Fitting a minibinder to a rotifer ADP-ribosyltransferase

How can a small protein cover greasy side chains while satisfying the charges among them? This site on the NAD(P)(+)--arginine ADP-ribosyltransferase of Rotaria socialis mixes aromatic, aliphatic and charged groups across helices and loops. A 70-residue minibinder meets it with a four-stranded face. All structures and binding effects here are computed, with none measured.

Target sequence: MAYESAKAIWWYTRESFLYRVMNKALRVRNTELIFLFRTVIRDIYEQLLAHQCQKCVTVYRGQILSIVEYKKLQESRGSIISLNSFLSTSLNRKIAERFVQQNMYLCASGDYVVAIFEIEADPTVVCMNNDKTKNRRPFAQIDELSYYCGEESEVLFMLGSIFRLNEISGDQASSSSSSADATMSIIRMTLCSDHDSDLKQLKGVHYA

Starting binder, the initial running best: MRADAIFLRYDGGFHLDQVEGDSEEEIERKLRKIAEEINRKAKSSKERVYKIIGFFYDENGDITLKEYLV

In silico complex, binder last:
């Protein structure tokens, strides 16, 4: 099946095929694949830009974190982080809750934390003066573009999106016996602009 | 067993497909047949497939790359 730019997000969401292949290509430094994926990334960007969310949204993502990753995030409270991947989220918190419930058993060993990322995304942060030509990191609801045709109420964030890590709650390291049943962490973030004055002051941007 | 594949063309275009088979050898035969079908329909030498990159998944979901010249 020939690749078409209009189907970039459709291919990206189909069984995570392009996601897995893109990550592998970067690790093995295959020049032909890297060049191909620059094209796919641009096509995803164009689709996200064309479908940019016009209103503020709160989105959710369930995540399994190693205890090492979780502690690193705790140390980064108040910091700005940049993601080296497209970020898939949902408008429906229940999808993230189901993921957590299905993976809660991993917490018994103490090696893992299951978490819900709760993200506030204001489109004015990326659409300065409503000028699409200046939107470098769009985010969009992709239900109509996705292989799954809107099953997930999915919001996809552009590669390299930047977030402020505001809060981590449900920390087990500080919990009392009455809160010992709380094995889930809630990680609250807010979408940031490339032109934010805080970025101008920060030298390093951390990746999660 | 399932494999994802990218079919690289001389013009920088590409095709994507998935195949199933009982062995890597069966999957390779299926992938080469797909490339032959693409090349039979090619309107110019630049639209021909010159390489297939196969992506094979193990039980843990890790990916092994295999390249086939056409």
């Amino acid at each position: 099946m020939a690749y078409e730019s209009a189907k970039a997000i459709w291919w990206y969401t189909r069984e995570s095929f392009l996601y897995r292949v893109m990550n592998k290509a970067l690790r093995v430094r295959n020049t032909e694949l890297i060049f191909l994926f620059r094209t796919v990334i641009r096509d995803i960007y164009e689709q996200l830009l064309a479908h940019q969310c016009q209103k503020c949204v709160t989105v959710y993502r369930g995540q399994i974190l190693s205890i090492v990753e979780y502690k690193k995030l705790q140390e980064s409270r108040g910091s700005i982080i940049s993601l080296n991947s497209f970020l898939s989220t949902s408008l429906n918190r229940k999808i993230a809750e189901r993921f957590v419930q299905q993976n809660m058993y991993l917490c018994a060993s103490g090696d893992y934390v299951v978490a819900i990322f709760e993200i506030e995304a204001d489109p004015t942060v990326v659409c300065m003066n409503n000028d699409k030509t200046k939107n470098r990191r769009p985010f969009a609801q992709i239900d109509e573009l996705s292989y799954y045709c809107g099953e997930e109420s999915e919001v996809l964030f552009m590669l390299g999106s930047i977030f402020r890590l505001n809060e981590i709650s449900g920390d087990q390291a500080s919990s009392s016996s009455s809160s010992a049943d709380a094995t889930m962490s809630i990680i609250r973030m807010t979408l940031c602009s490339d032109h934010d004055s805080d970025l101008k002051q920060l030298k390093g941007v951390h990746y999660a | 067993m399932r494999a994802d594949a990218i079919f690289l063309r001389y013009d920088g275009g590409f095709h994507l497909d998935q195949v199933e088979g009982d062995s890597e050898e069966e999957i390779e035969r299926k992938l080469r047949k797909i490339a032959e079908e693409i090349n039979r329909k090619a309107k110019s030498s630049k639209e021909r497939v010159y390489k297939i990159i196969g992506f094979f998944y193990d039980e843990n979901g890790d990916i092994t790359l295999k390249e086939y010249l056409v």

Binder Leu8 and Lys51 touch target Glu32, the lysine through a salt bridge, and binder Tyr57 hydrogen-bonds to target Arg20. Is changing leucine 8 to isoleucine, lysine 51 to histidine and tyrosine 57 to tryptophan an upgrade? No, a large predicted downgrade. No reliable complex emerges, perhaps because both polar pairings are disturbed.

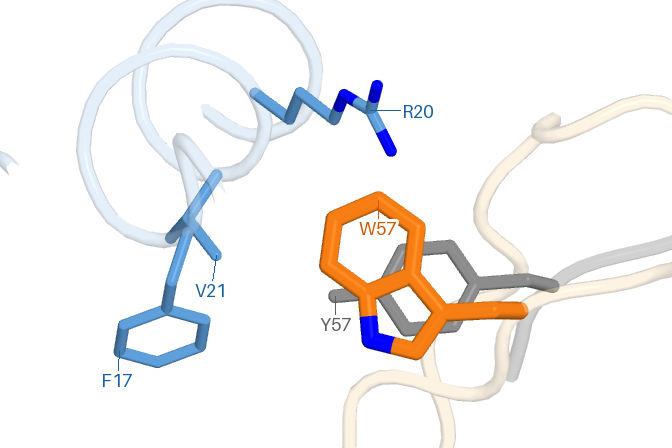
Tyrosine 57 to tryptophan near target Phe17, Arg20 and Val21, with the old side chain gray, the new orange and target residues blue. These views use one predicted model apiece and draw its polar contacts as dashes; only those that persist from model to model count as bonds in the text.

Binder Leu16, Tyr50 and Ile53 meet target Trp11 and Phe17, Glu32, and Leu33, respectively. With leucine 16 to lysine, tyrosine 50 to glutamate and isoleucine 53 to leucine, does binding go down? Yes, it is predicted to drop sharply. The binder finds no settled position; placing a charge among aromatics and an acid beside an acid may both hurt.

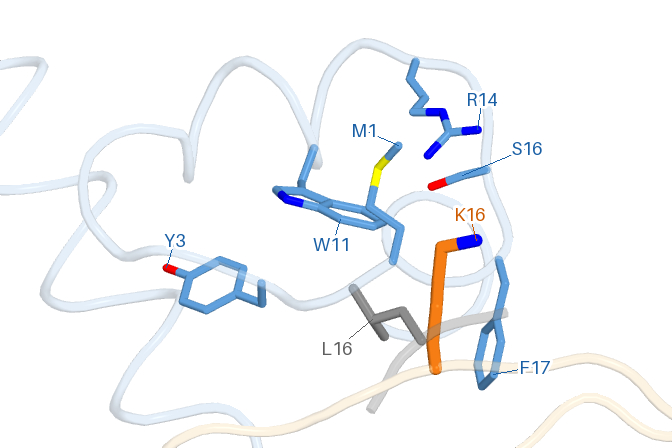
Leucine 16 to lysine near target Met1, Trp11 and Phe17.

Binder Ile53 rests against target Leu33. How does isoleucine 53 to tyrosine fare? Better, in the model, and it becomes the running best. The ring keeps that contact, while the residue adds packing and hydrogen bonds with target Asn30 and Glu32. A hydroxyl-tipped ring seems suited to this border between greasy and polar surface.

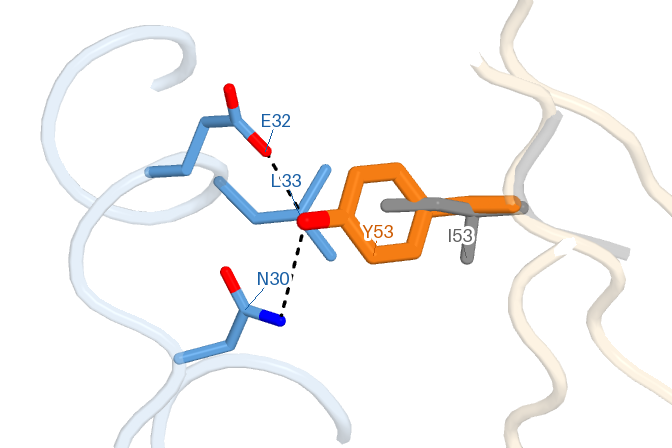
Isoleucine 53 to tyrosine with target Asn30, Glu32 and Leu33.

Binder His15 lies against target Met1 and Ala2, hydrogen-bonding to the alanine's backbone. Is histidine 15 to asparagine expected to increase affinity? No, little change is expected, so histidine stays. Asparagine keeps the packing without the hydrogen bond, suggesting that bond contributes little.

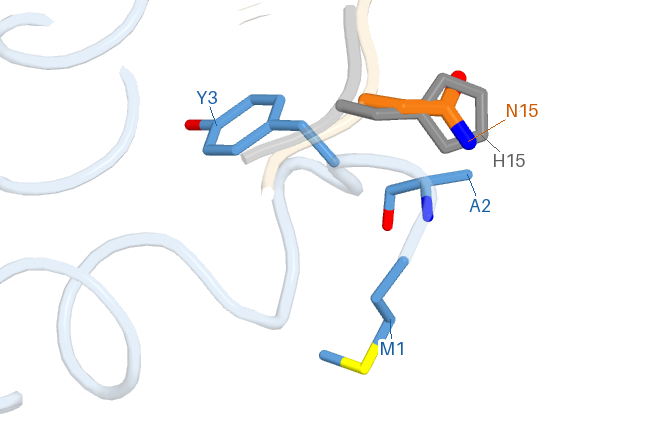
Histidine 15 to asparagine beside target Met1, Ala2 and Tyr3.

Binder Asp4 touches target Phe17, binder Phe14 touches target Tyr3 and Leu36, and binder Tyr53 bonds to target Asn30 and Glu32. What do aspartate 4 to glutamate, phenylalanine 14 to tryptophan and tyrosine 53 to methionine do to engagement? They probably weaken it greatly. The glutamate pairs with target Arg20 and the tryptophan reaches target Leu18 and Val40, but methionine retains only target Leu33. The lost hydrogen bonds may outweigh the gains.

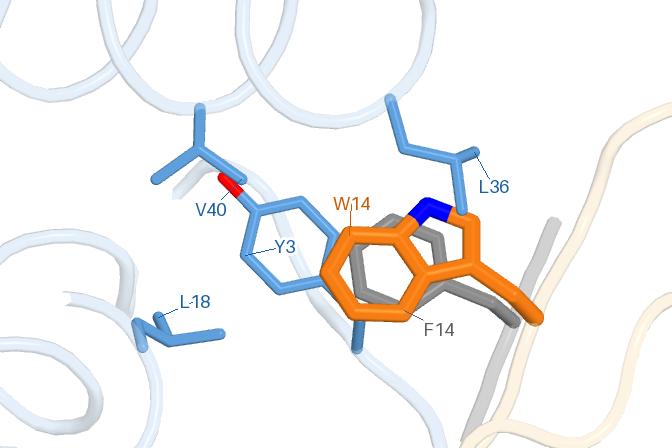
Phenylalanine 14 to tryptophan among target Tyr3, Leu18, Leu36 and Val40.

Binder His15 and Tyr53 retain their hydrogen bonds, while binder Leu65 only grazes the surface around target Val28. Is combining histidine 15 to asparagine, tyrosine 53 to isoleucine and leucine 65 to isoleucine an upgrade? No, a predicted downgrade. Binder Ile65 settles on target Val28, but position 53 loses its polar contacts. That reversal is the likeliest cause, since the asparagine alone was neutral.

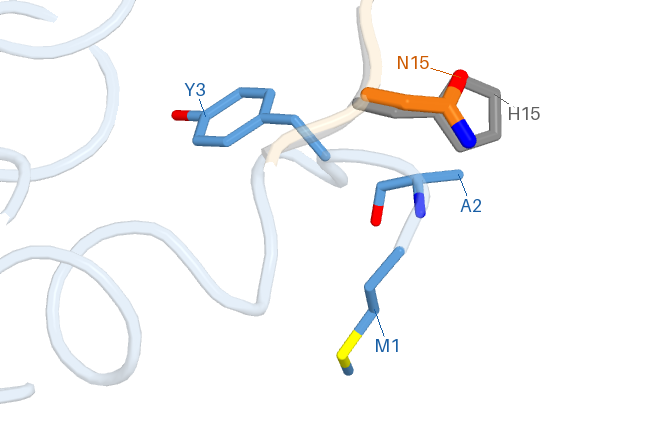
Histidine 15 to asparagine near target Met1, Ala2 and Tyr3.

Binder Tyr50 hydrogen-bonds to target Glu32. With tyrosine 50 to arginine, does binding go down? No, the prediction holds roughly steady, and the running best stands. A salt bridge replaces the hydrogen bond, apparently an even trade.

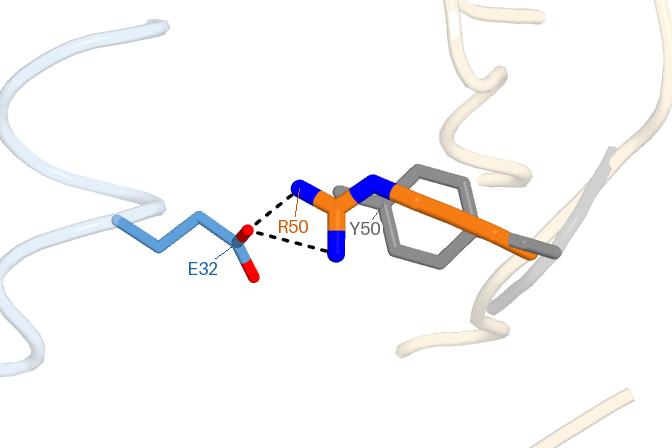
Tyrosine 50 to arginine beside target Glu32.

Binder Asp4 touches target Phe17, binder Lys51 pairs with target Glu32, and binder Leu65 makes only glancing contact. How does the variant with aspartate 4 to methionine, lysine 51 to alanine and leucine 65 to threonine fare? Far worse, by prediction. No dependable complex forms. Both variants lacking binder Lys51 behave this way, though neither isolates it.

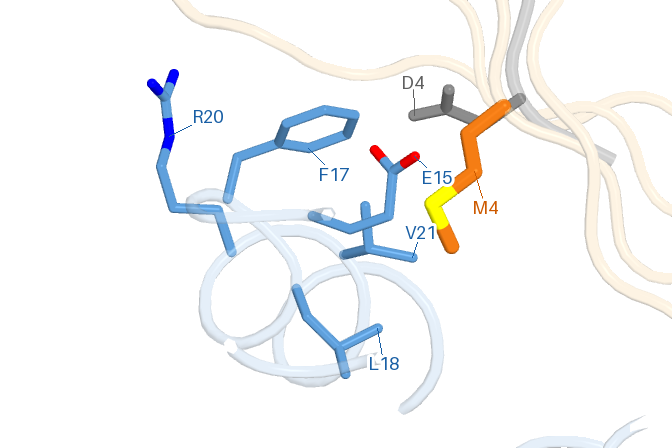
Aspartate 4 to methionine near target Glu15, Phe17 and Arg20.

Binder Tyr50 bonds to target Glu32, binder Gly61 has no steady partner, and binder Leu65 skims the surface. Are tyrosine 50 to arginine, glycine 61 to aspartate and leucine 65 to isoleucine expected to increase affinity? Yes, an increase is expected, and all three carry forward. The arginine pairs with target Glu32, the aspartate with target Arg20, and the isoleucine packs against target Lys24 and Leu33. Arginine alone was neutral, so the new salt bridge at 61 or closer packing at 65 may be responsible.

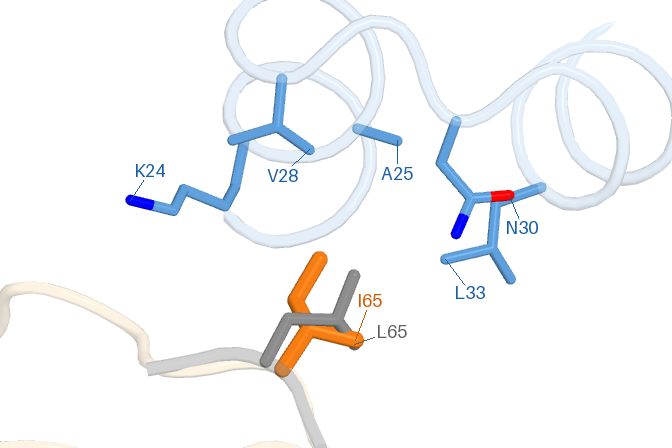
Leucine 65 to isoleucine near target Lys24, Val28 and Leu33.

Binder Arg2 has no steady contact, binder Leu16 touches target Trp11, and binder Phe55 covers target Val21 and Leu33. What follows from arginine 2 to tyrosine, leucine 16 to tryptophan and phenylalanine 55 to glycine? Probably much weaker engagement. The tyrosine finds no partner, and although tryptophan adds target Arg14 and Phe17, glycine abandons the greasy patch, plausibly leaving a hollow.

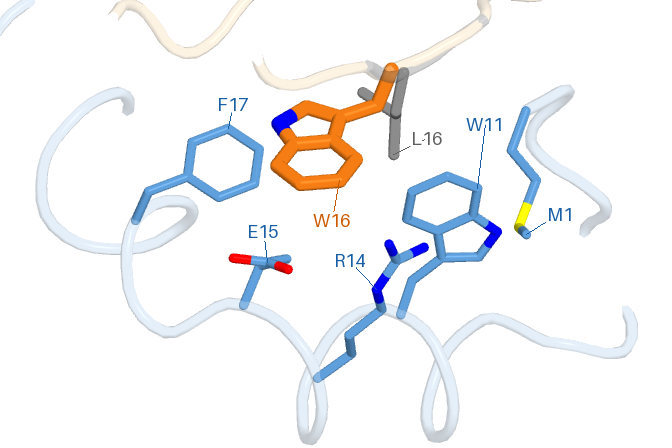
Leucine 16 to tryptophan near target Trp11, Arg14 and Phe17.

Binder Ile6 and Phe14 share target Leu36, the phenylalanine also touches target Tyr3, and binder His15 bonds to target Ala2. Is changing isoleucine 6 to tyrosine, phenylalanine 14 to isoleucine and histidine 15 to phenylalanine an upgrade? No, a large predicted downgrade. The tyrosine shifts to target Phe17 and Phe37, and position 15 loses its hydrogen bond. Position 14 stops packing against target Tyr3, which may need an aromatic neighbor.

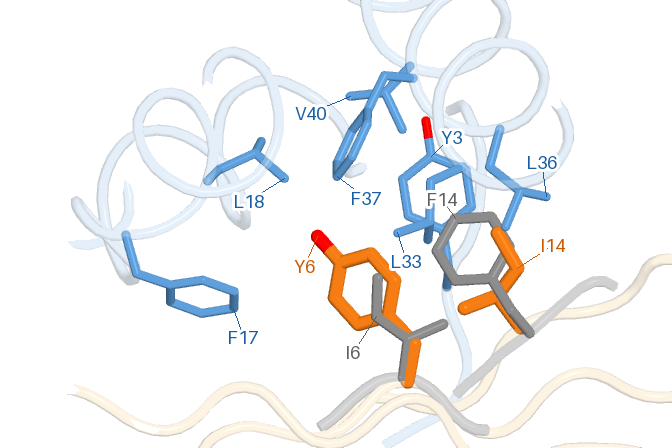
Phenylalanine 14 to isoleucine and isoleucine 6 to tyrosine near target Tyr3, Phe17, Leu36 and Phe37.

Binder Leu16 touches target Trp11, binder Arg50 pairs with target Glu32, and binder Ile63 lies along target Arg20, Val21 and Lys24. With leucine 16 to serine, arginine 50 to alanine and isoleucine 63 to valine, does binding go down? No, it is predicted to rise, and this becomes the running best. Serine hydrogen-bonds to target Trp11, alanine gives up the salt bridge, and valine keeps target Arg20 and Lys24. Binder Phe14 now reaches target Trp11 and Val40, so smaller side chains may allow closer seating, though no substitution can be credited alone.

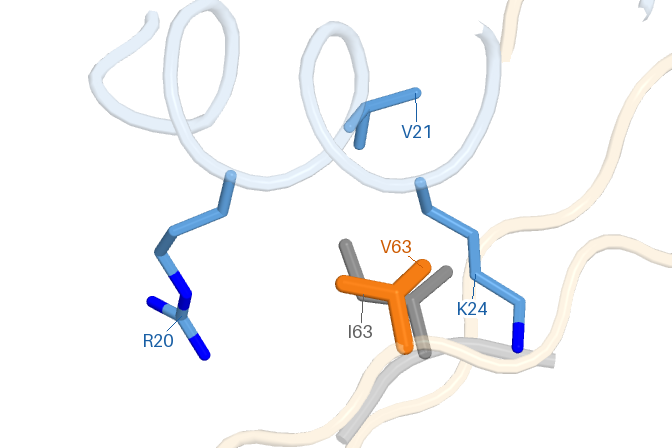
Isoleucine 63 to valine beside target Arg20, Val21 and Lys24.

Binder Phe14 nestles among target Tyr3, Trp11, Leu36 and Val40, while binder His15 and Ser16 bond to target Ala2 and Trp11. How does the variant with phenylalanine 14 to leucine, histidine 15 to phenylalanine and serine 16 to tryptophan fare? Far worse, in the model. Of that cluster, leucine keeps only target Tyr3, and both side-chain hydrogen bonds disappear. The tryptophan's broader contacts apparently cannot compensate.

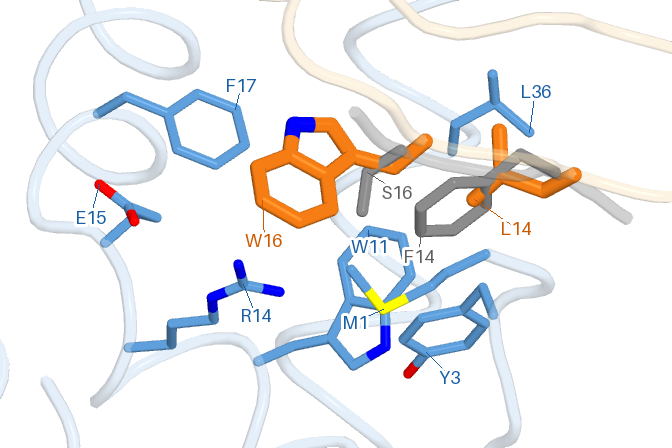
Serine 16 to tryptophan and phenylalanine 14 to leucine near target Tyr3, Trp11, Phe17 and Leu36.

Binder Tyr53 hydrogen-bonds to target Glu32 and packs against it and target Leu33. Is tyrosine 53 to leucine expected to increase affinity? No, a large decrease is expected. Only the contact with target Leu33 survives. As with isoleucine and methionine here, a side chain without a hydrogen-bond donor seems to leave the glutamate poorly served.

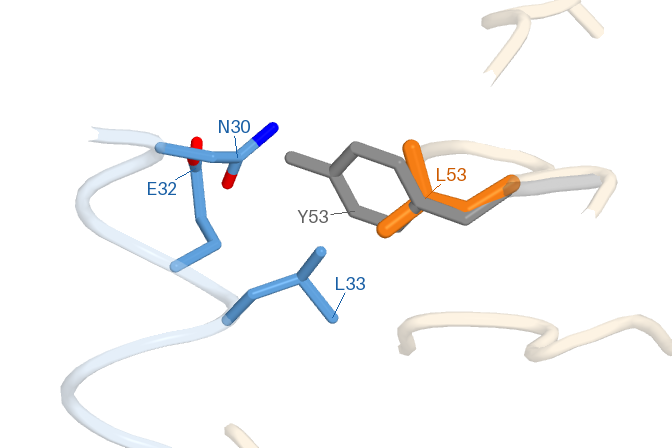
Tyrosine 53 to leucine near target Asn30, Glu32 and Leu33.

Binder Leu8 touches target Glu32, binder Phe14 fills its hydrophobic cluster, and binder Phe55 spans target Phe17, Val21 and Leu33. What do leucine 8 to valine, phenylalanine 14 to leucine and phenylalanine 55 to methionine do to engagement? They probably weaken it sharply. Valine leaves target Glu32, leucine loses target Trp11 and Val40, and methionine loses target Leu33, suggesting an underfilled interface.

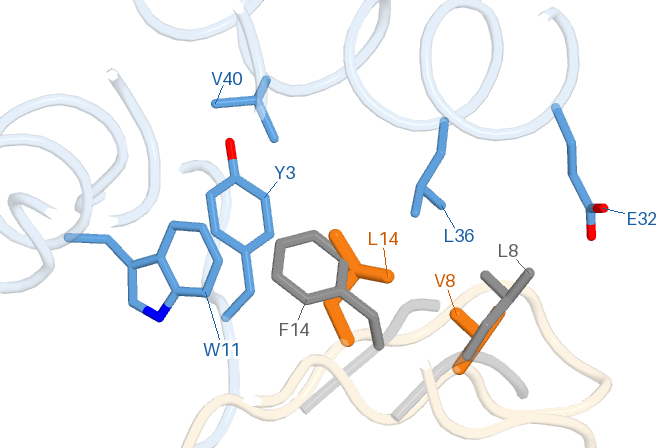
Phenylalanine 14 to leucine and leucine 8 to valine near target Trp11, Glu32, Leu36 and Val40.

Binder Asp4 touches target Phe17 near target Glu15, which binder Gln18 brushes, and binder Leu8 meets target Glu32. Is changing aspartate 4 to glutamate, leucine 8 to valine and glutamine 18 to methionine an upgrade? No, a predicted downgrade. Positions 4 and 8 keep their partners and methionine finds none. These small contact changes offer no clear explanation.

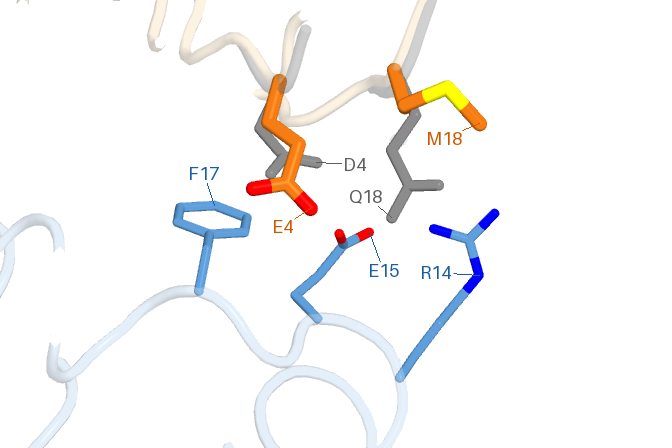
Aspartate 4 to glutamate and glutamine 18 to methionine near target Arg14, Glu15 and Phe17.

Binder Phe55 spans target Phe17, Val21 and Leu33. With phenylalanine 55 to methionine alone, does binding go down? Yes, it is predicted to drop. Methionine lets go of target Leu33, and binder Tyr53 stops packing against target Glu32. A broad, rigid ring probably covers this patch better than a flexible chain.

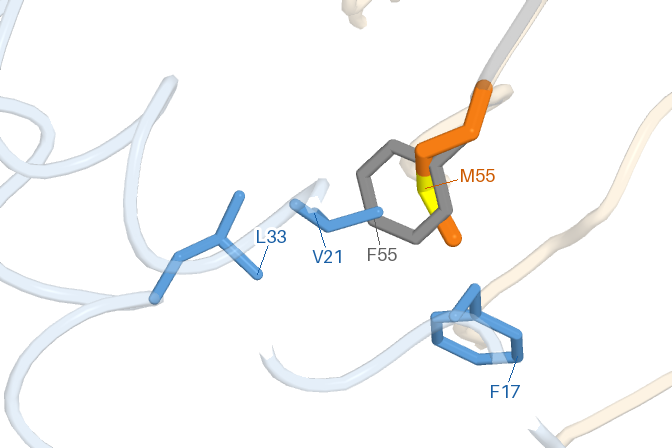
Phenylalanine 55 to methionine with target Phe17, Val21 and Leu33.

The overall best is the design from step 12, predicted to bind far better than the start, with a confidently modelled interface. It carries Ser16, Ala50, Tyr53, Asp61, Val63 and Ile65.

Final binder: MRADAIFLRYDGGFHSDQVEGDSEEEIERKLRKIAEEINRKAKSSKERVAKIYGFFYDENDDVTIKEYLV

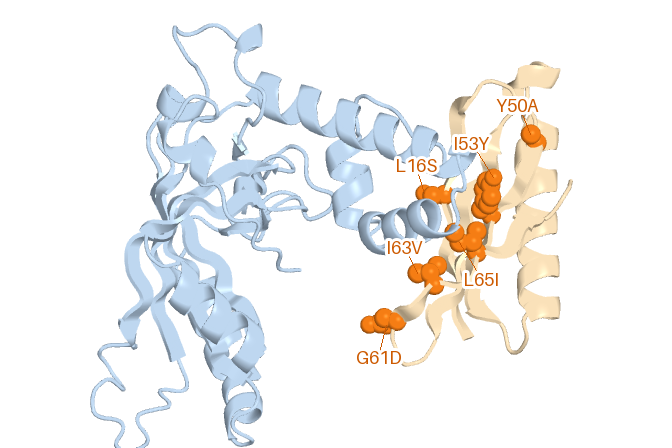
The final complex, with the target pale blue, the binder pale orange and side chains that differ from the start as orange spheres.

What does this target want? The predictions favor a binder strand whose backbone pairs, at positions 14 and 16, with target Tyr3 and Met1. Most clearly, they favor tyrosine at binder position 53, bridging target Glu32 and Leu33, and phenylalanine at 55, covering target Phe17, Val21 and Leu33.

Evidence from combined substitutions is less certain. It favors binder Phe14 in the cluster around target Trp11, a small polar residue at 16, Lys51 opposite target Glu32, Asp61 opposite target Arg20, and branched aliphatics at 63 and 65 along target Lys24. Binder position 50 needs no salt bridge, and 15 tolerates asparagine. The predictions argue against aliphatic residues at 14 or 53, losing the ring at 55, and bulk at 16, where extra contacts never came with a better design.